# Reading mutations at an antibody's interface with a helix-turn-helix protein

The target is a helix-turn-helix DNA binding domain protein from Micrococcaceae. Its site is mostly helical, with neighbouring strands and loops.

Target sequence: MRRMSNVQTTSIASYQGLPLSARQTAVRRAITKLGAACNQQIADHLGVPVNQVTGRVFELREAGAVIESHKGLWKPTGRTVIYWKIAPAPVATASPAGPA

Starting antibody Fv: VH: EVQLVQSGAEVKKPGSSVKVSCKASGGSFSNHYISWVRQAPGQGLEWMGAIIPITDKTNYAQKFQGRVTITADESTSTAYMELSSLRSEDTAVYYCARESPNLKGGDYWGQGTLVTVSS VL: NFMLTQPHSVSESPGKTVTISCTRSSGSIISIFVQWYQQRPGSAPTTVIYEGNRRPSGVPDRFSGSIDSSSNSASLTISGLKTEDEADYYCQSLDEDIIEDIFGGGTKLTVL

Predicted complex (target, then binder):
């Protein structure tokens, strides 16, 4: 299981009772359902301006819950953007295997 | 506000196919996870599959893999579910559902389409 | 590929409280993916709880949801029961590894 930098926490902390704000929860849920998703795709899915998504993605990345999946084309604009995914679960003593 | 309106009831013979439509209005369509769920008479809800229209990414329940095809037409905001090789146990009400753009909760459901498979 | 198990039926008198359980068979129940639906005869389901414990706009606050990680279950609690609460109730969650929605078998609530 790969962890992000020195700000990483367990990637599944929100599943285990650490509170997320309603907006952080919505963004995380959107990324899970969409698979890999860019900020604008998440924003369109949630019906909010993209500037409300970028901060939540940053916070989820700092918490280790979200990582970069790849860079790819966002067809509506034709621009290359970062696509985000849910971080794989860490291999911890309490969890014998992470989800796929 | 968001409404999902489905095509009308159908009576089909075993071995044939059915294609049910689900037209969305009153909100965006293309970036939403559109699910199909069926319910046989007196039975529970059974998820069949879903599509994300803007990417055409589909996921199908294993039970229906190979018999179900889910498609979407962004220009008409309409999703479709086609089920092939129909059998009498496919008699059910078929629902489409869209996840709410959700900081407010909930899902939107179509009214249901009864498909009866009989000889 | 987990199952969600609900009691087949529950009943209780008006004004009382019921709790409907929803137990996940394998893997941990994850609150942010848990939904509860109410379905009246002849009607499409409607959401009464999302993300384990949140209510959509318009759902009375006598509906509440909770998660018990020790029993690996979700619960729907309806207090102050009214006759209009008589319906079928389904829990649902997401299998996030394969992105499939899983429904519980449903619970018929009788209010009498």
């Amino acid at each position: 299981m790969r962890r992000m930098s020195n700000v990483q926490t367990t990637s599944i902390a929100s599943y285990q009772g650490l509170p997320l704000s309603a907006r952080q929860t919505a963004v995380r849920r959107a990324i899970t359902k969409l698979g890999a998703a860019c900020n604008q795709q998440i924003a369109d899915h949630l019906g909010v301006p993209v500037n409300q998504v970028t901060g939540r993605v940053f916070e989820l990345r700092e918490a280790g819950a979200v990582i970069e999946s790849h860079k790819g084309l966002w067809k509506p604009t034709g621009r290359t953007v970062i696509y985000w995914k849910i971080a794989p679960a860490p291999v911890a003593t309490a969890s014998p295997a992470g989800p796929a | 506000e968001v409404q999902l309106v489905q095509s009308g009831a159908e009576v089909k013979k075993p071995g044939s196919s059915v294609k049910v439509s689900c037209k969305a209005s009153g909100g965006s369509f293309s970036n939403h996870y559109i699910s199909w769920v069926r319910q046989a008479p007196g039975q529970g809800l059974e998820w069949m599959g879903a599509i994300i229209p803007i990417t055409d990414k589909t996921n199908y329940a294993q039970k229906f893999q190979g018999r179900v095809t889910i498609t979407a037409d962004e220009s008409t905001s309409t999703a479709y579910m086609e089920l092939s090789s129909l059998r009498s146990e496919d008699t059910a009400v078929y629902y489409c559902a869209r996840e709410s753009p959700n900081l407010k909760g909930g899902d939107y459901w179509g009214q249901g389409t009864l498909v009866t498979v009989s000889s | 590929n987990f199952m969600l198990t609900q009691p087949h039926s529950v009943s209780e008198s008006p004004g009382k409280t019921v709790t409907i359980s929803c137990t996940r068979s394998s893997g941990s129940i994850i609150s942010i993916f848990v939904q509860w639906y109410q379905q009246r005869p002849g009607s499409a389901p409607t959401t009464v709880i999302y993300e384990g414990n949140r209510r959509p706009s318009g759902v009375p606050d006598r509906f509440s949801g909770s998660i018990d990680s020790s029993s690996n279950s979700a619960s729907l609690t309806i207090s102050g029961l009214k006759t209009e609460d008589e319906a079928d109730y389904y829990c649902q969650s997401l299998d996030e590894d394969i992105i499939e929605d899983i429904f519980g078998g449903g619970t018929k609530l009788t209010v009498l």

Numbering is sequential along each chain. All structures and binding effects here come from computation, not laboratory measurement.

## Step 1

Heavy-chain Tyr33 rests on target Lys33, heavy-chain Glu99 forms a salt bridge with target Arg29, and light-chain Ile32 meets target Thr25 and Arg28. Can you order heavy-chain p.Tyr33Arg + p.Glu99Arg + light-chain p.Ile32Phe without worrying about binding?

No, predicted binding drops sharply, and no reliable pose emerges. Arginines facing a basic helix probably meet repulsion, though no mutation is isolated.

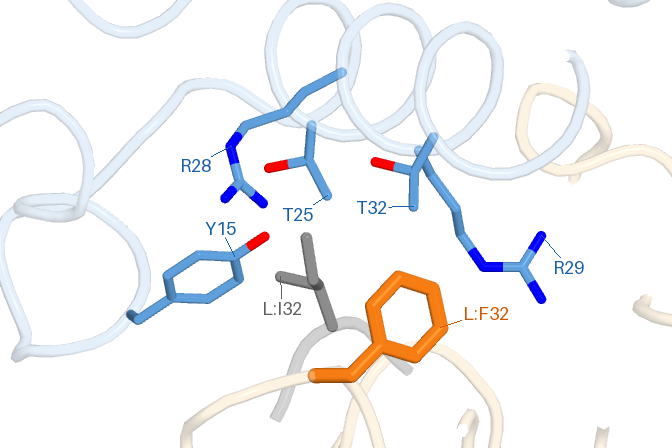
Light-chain p.Ile32Phe overlaid on the earlier pose, with the old side chain gray, the new orange, and target residues including Thr25 and Arg28 blue. These views use one predicted model apiece and draw its polar contacts as dashes; the discussion ignores those that don't recur across predictions.

## Step 2

Heavy-chain Thr55 grazes target Gln41. Is p.Thr55Phe worth making?

Probably not; binding is predicted to fall. The pose is uncertain, so crowding by the ring is only a guess.

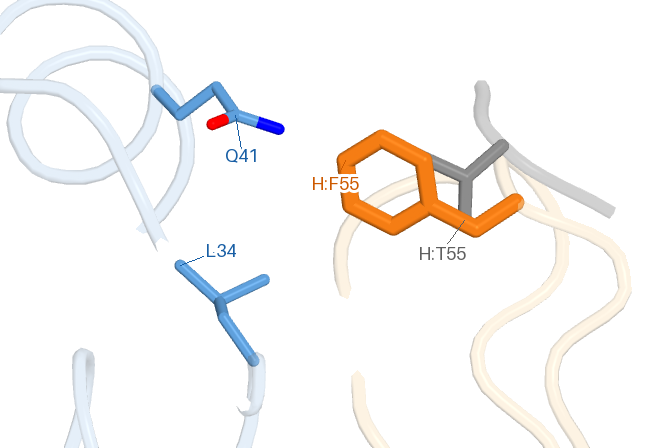
Heavy-chain p.Thr55Phe with target Leu34 and Gln41.

## Step 3

Heavy-chain His32 and Tyr33 contact target His45 and Lys33 respectively, while light-chain Ile32 meets target Thr25 and Arg28. Does heavy-chain p.His32Tyr + p.Tyr33Ala + light-chain p.Ile32Asn damage binding?

It doesn't; predicted binding improves, and all three carry forward. Both new heavy-chain residues skim target His45. In a shifted pose, light-chain Asn32 lies against target Arg29, and light-chain Phe33 gains target Ala22 and Thr25. The combination may let the loops settle better against the helix.

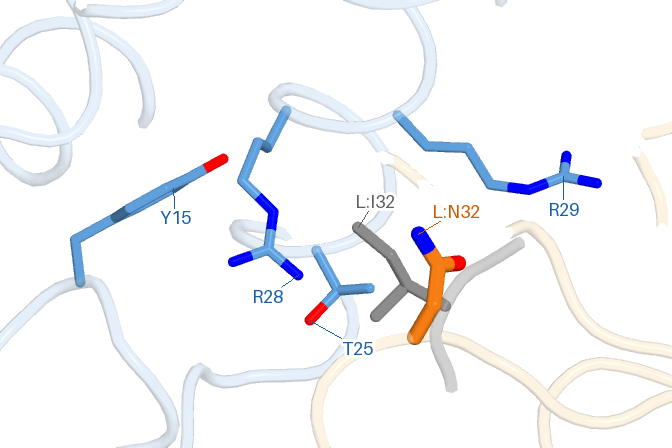
Light-chain p.Ile32Asn with target Thr25, Arg28 and Arg29.

## Step 4

Heavy-chain Glu99 now pairs with target Arg29 and Lys33, and light-chain Ile99 leans on target Thr32. If heavy-chain p.Glu99Met + light-chain p.Ile99Leu were made, would binding suffer?

Yes, heavily, in the prediction. No dependable pose remains. Losing the acid seems likelier to matter than exchanging similar hydrophobic residues.

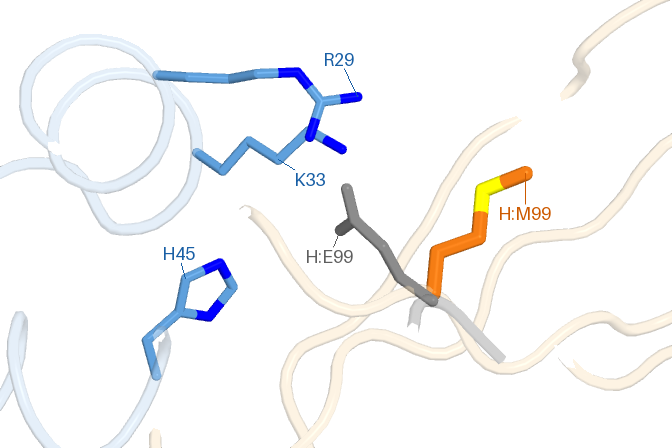
Heavy-chain p.Glu99Met overlaid on the earlier pose, with target Arg29, Lys33 and His45.

## Step 5

Heavy-chain Asn102, in CDR-H3, only brushes target Leu46. Would p.Asn102Arg hurt the binder's grip?

No, the modelled grip improves, making this the best design so far. Arginine lies along target Arg23 and Ala26, and its backbone hydrogen-bonds to that of target Leu46. Its long side chain apparently supplies enough packing to offset the nearby positive charge.

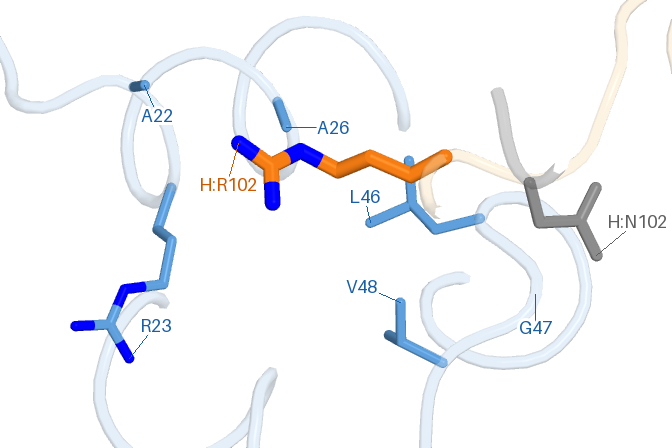
Heavy-chain p.Asn102Arg with target Arg23, Ala26 and Leu46.

## Step 6

Heavy-chain Tyr32 sits against target His45, and light-chain Leu94 against target Lys33. Can you safely order heavy-chain p.Tyr32Thr + light-chain p.Leu94Thr?

No, a large loss of binding is expected. Heavy-chain Thr32 holds no steady contact, and light-chain Thr94 only skims target Arg29 and Lys33. The pose moves, parting light-chain Glu96 from target Arg28. The threonines may be too short to maintain the packing.

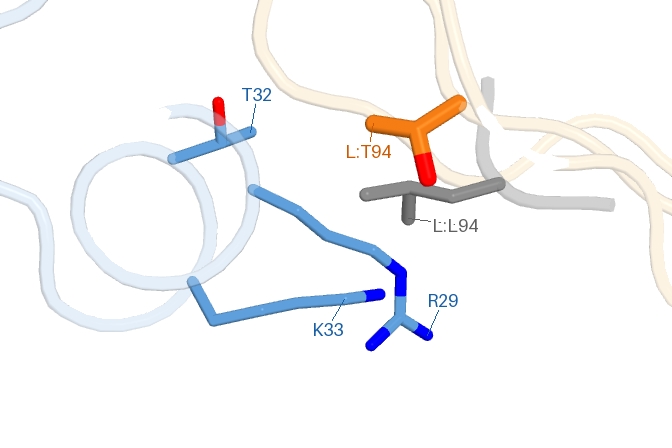
Light-chain p.Leu94Thr with target Arg29, Thr32 and Lys33.

## Step 7

Light-chain Glu51, in CDR-L2, hardly reaches target Ala22 and Ala26. Is p.Glu51Phe worth a try?

Probably not; predicted binding falls steeply. The ring finds target Leu18, but the pose shifts and heavy-chain Arg102 loses its backbone bond to target Leu46. The new contact seems to cost better ones elsewhere.

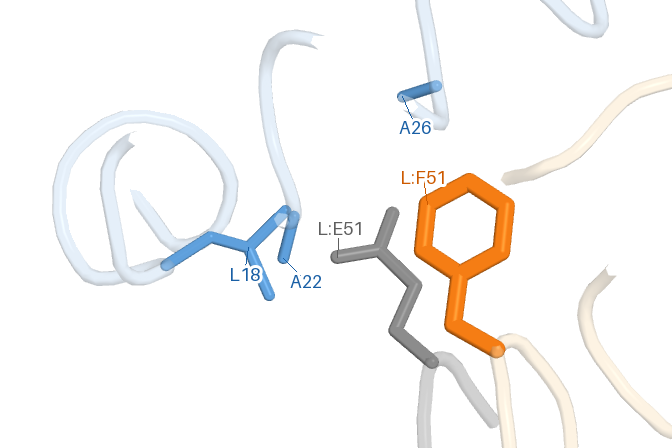
Light-chain p.Glu51Phe with target Leu18, Ala22 and Ala26.

## Step 8

Heavy-chain Tyr32 contacts target His45, and heavy-chain Arg102 contacts target Arg23, Ala26 and Leu46. Light-chain Phe33 covers target Ala22, Thr25, Ala26 and Arg29. Does heavy-chain p.Tyr32Val + p.Arg102Gln + light-chain p.Phe33Leu damage binding?

It does; computed binding suffers. The valine scarcely reaches target His45, the glutamine has no lasting contact, and the leucine misses target Arg29. Reduced packing plausibly contributes, though blame cannot be divided.

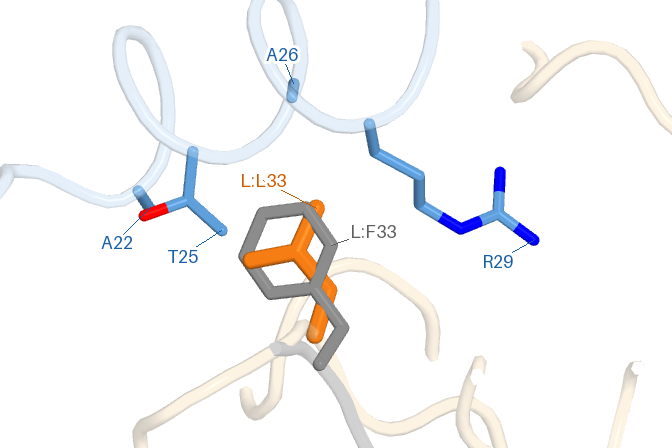
Light-chain p.Phe33Leu with target Ala22, Thr25, Ala26 and Arg29.

## Step 9

Heavy-chain Asn31 meets target Asp44 and has a backbone hydrogen bond with target His45. Heavy-chain Lys57 rests on target Gly35, and light-chain Glu51 grazes target Ala22 and Ala26. Would binding suffer if heavy-chain p.Asn31Asp + p.Lys57Phe + light-chain p.Glu51Asp were made?

Yes, it is predicted to suffer greatly. Without a trustworthy pose, repulsion between heavy-chain Asp31 and target Asp44 is just one possibility.

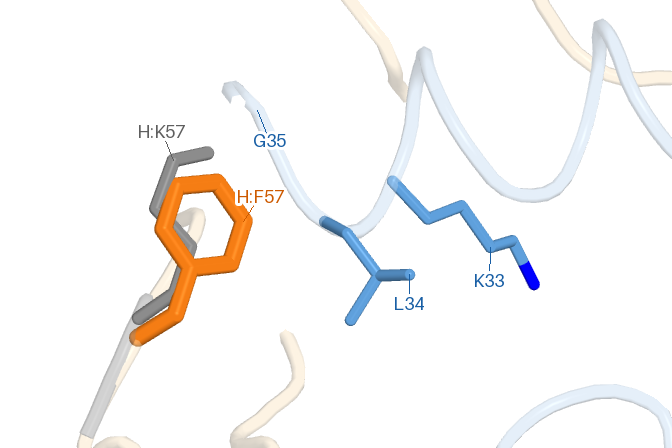
Heavy-chain p.Lys57Phe overlaid on the earlier pose, with target Lys33, Leu34 and Gly35.

## Step 10

Light-chain Phe33, in CDR-L1, still spans target Ala22, Thr25, Ala26 and Arg29. Would p.Phe33Leu alone hurt the grip?

Yes, the predicted grip weakens severely. Leucine loses target Arg29 while keeping the rest, and light-chain Arg54 ends up near the like-charged target Arg23. A broad ring probably covers this helix face better than a branched side chain.

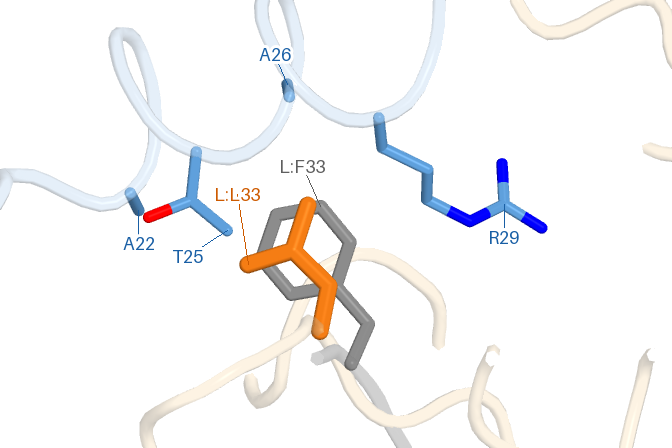
Light-chain p.Phe33Leu alone, with target Ala22, Thr25, Ala26 and Arg29.

## Step 11

Heavy-chain Arg102 engages target Arg23, Ala26 and Leu46. Light-chain Glu51 brushes target Ala22 and Ala26, and light-chain Leu94 meets target Lys33. Can you order heavy-chain p.Arg102Tyr + light-chain p.Glu51His + p.Leu94Arg without concern?

No, modelled binding plunges and the pose is unresolved. An arginine beside target Lys33 may be repelled, but the other mutations could matter too.

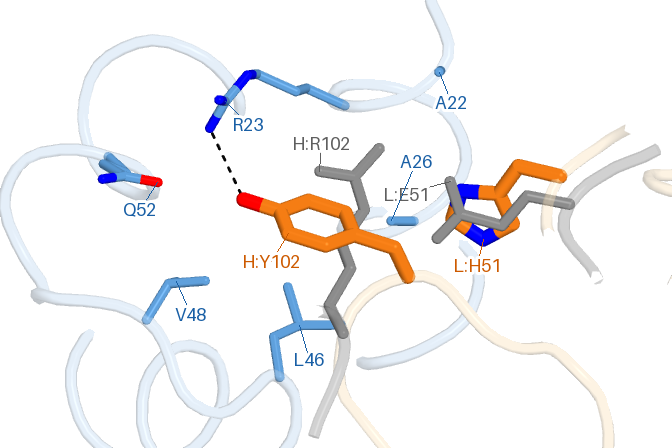
Heavy-chain p.Arg102Tyr + light-chain p.Glu51His with target Ala22, Arg23, Ala26 and Leu46.

## Step 12

Heavy-chain Asn31 contacts target Asp44 and His45. Heavy-chain Glu99 bridges target Arg29 and Lys33 and hydrogen-bonds to target His45. Is heavy-chain p.Asn31Arg + p.Glu99Leu worthwhile?

Probably not; far weaker binding is predicted, with no credible pose. Leucine cannot form salt bridges, so suspicion again falls on losing the glutamate.

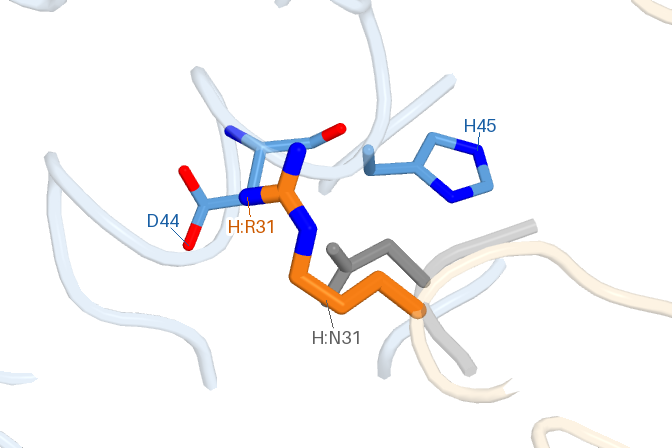
Heavy-chain p.Asn31Arg overlaid on the earlier pose, with target Asp44 and His45.

## Step 13

Heavy-chain Tyr32 meets target His45, heavy-chain Arg102 meets target Arg23, Ala26 and Leu46, and light-chain Ile30 meets target Pro19. Does heavy-chain p.Tyr32Trp + p.Arg102Lys + light-chain p.Ile30Gly damage binding?

It does, badly, in the model. Tryptophan keeps target His45, but lysine only grazes arginine's former partners and glycine loses touch. Keeping the charge apparently does not preserve arginine's fit, although any of these mutations could drive the loss.

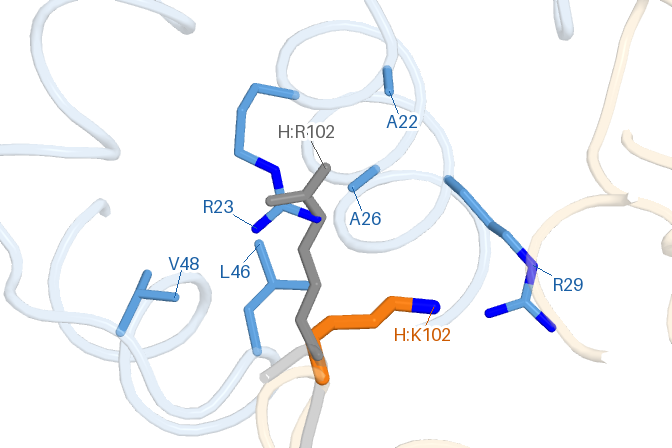
Heavy-chain p.Arg102Lys with target Arg23, Ala26 and Leu46.

## Step 14

Heavy-chain Tyr32 rests on target His45, and heavy-chain Ile52 on target Lys33 and Leu34. If heavy-chain p.Tyr32His + p.Ile52Val were made, would binding suffer?

No, predicted binding improves, and both carry forward. The restored histidine keeps target His45, and valine keeps target Leu34. Heavy-chain Asn31 gains a hydrogen bond to target Asp44, and heavy-chain Ile54 gains target Trp74 and Lys75. The smaller residues may permit a better seating. Light-chain Phe33 lets go of target Arg29, so that contact alone is unlikely to explain step 10.

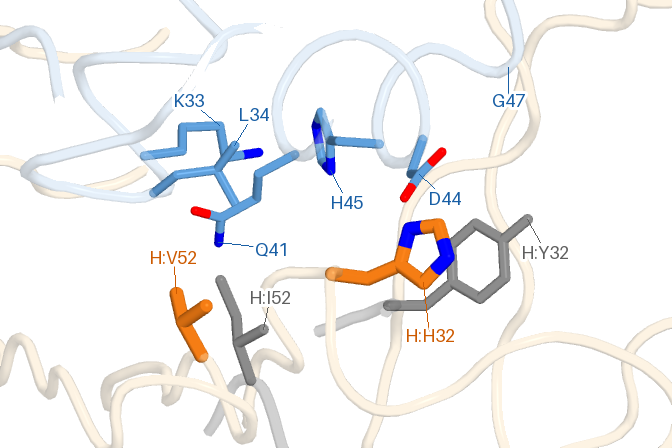
Heavy-chain p.Tyr32His + p.Ile52Val with target Lys33, Leu34, Asp44 and His45.

## Step 15

Light-chain Ser31 has a backbone hydrogen bond with target Arg28. Light-chain Leu94 and Glu96 press on target Thr32, and the glutamate also pairs with target Arg28. Would light-chain p.Ser31Tyr + p.Leu94Asp + p.Glu96Gln hurt the grip?

Yes, weaker binding is expected. Tyrosine keeps the backbone bond, and aspartate pairs with target Arg29 and Lys33. However, glutamine gives up its position's salt bridge, and heavy-chain Glu99 loses its bridge to target Lys33. The new acid may simply compete for existing partners.

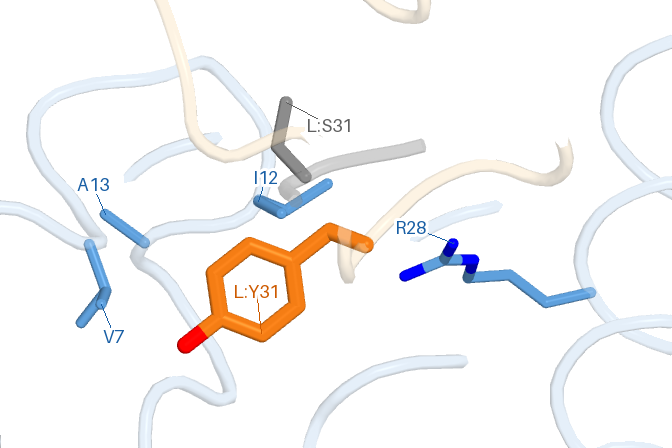
Light-chain p.Ser31Tyr with target Ile12, Ala13 and Arg28.

## Step 16

Heavy-chain Ile54, in CDR-H2, nestles against target Trp74, Lys75 and Pro76, with a backbone hydrogen bond to that lysine. Can you order p.Ile54Val without losing binding?

Yes, predicted binding holds about steady, though the mutation is not kept. Valine merely brushes target Gln41, while heavy-chain Asn31 gains hydrogen bonds with target Gln41 and His45, perhaps compensating.

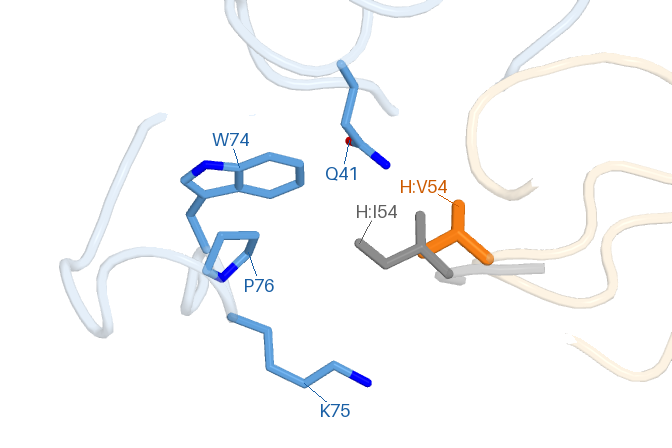
Heavy-chain p.Ile54Val with target Gln41, Trp74, Lys75 and Pro76.

## Step 17

Heavy-chain Asn59 lightly touches target Lys33. Is p.Asn59Thr worth it?

Not for binding; little change is expected, and asparagine stays. Threonine makes no stable contact, suggesting a peripheral position.

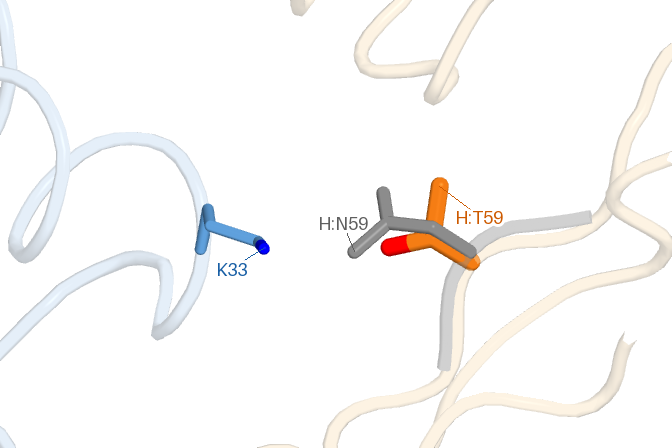
Heavy-chain p.Asn59Thr with target Lys33.

## What the predictions favor

The best design comes from step 14 and is predicted to bind far better than the start. It carries heavy-chain p.Tyr33Ala + p.Ile52Val + p.Asn102Arg + light-chain p.Ile32Asn.

Final sequence: VH: EVQLVQSGAEVKKPGSSVKVSCKASGGSFSNHAISWVRQAPGQGLEWMGAIVPITDKTNYAQKFQGRVTITADESTSTAYMELSSLRSEDTAVYYCARESPRLKGGDYWGQGTLVTVSS VL: NFMLTQPHSVSESPGKTVTISCTRSSGSIISNFVQWYQQRPGSAPTTVIYEGNRRPSGVPDRFSGSIDSSSNSASLTISGLKTEDEADYYCQSLDEDIIEDIFGGGTKLTVL

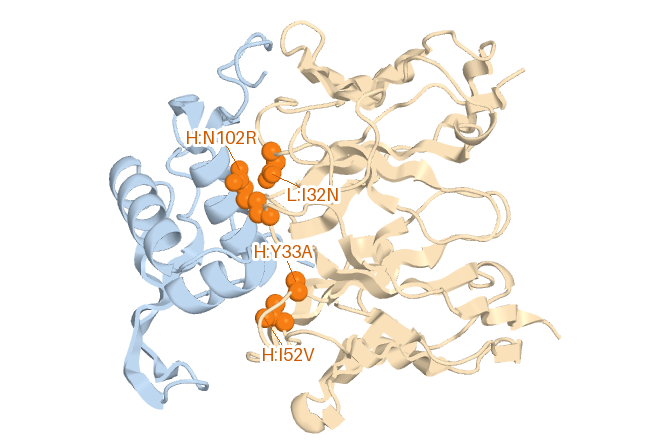
The final complex, target pale blue and binder pale orange, with side chains that differ from the start as orange spheres.

The predictions favor acids facing the target's basic helix: heavy-chain Glu99 for Arg29 and Lys33, light-chain Glu96 for Arg28, and light-chain Asp101 for Lys33. That preference is inferred from contacts and combined mutations. Single mutations support a long arginine at heavy-chain 102 and an aromatic ring at light-chain 33, both near target Ala26.

Around these, the favored design places polar heavy-chain Asn31 and His32 against target Asp44 and His45, compact heavy-chain Val52 against target Leu34, and hydrophobic light-chain Leu94 against target Thr32. Heavy-chain 54 and 59 tolerate the conservative changes tried. The predictions discourage phenylalanine at heavy-chain 55 or light-chain 51, leucine at light-chain 33, and combinations that remove the salt-bridging glutamates.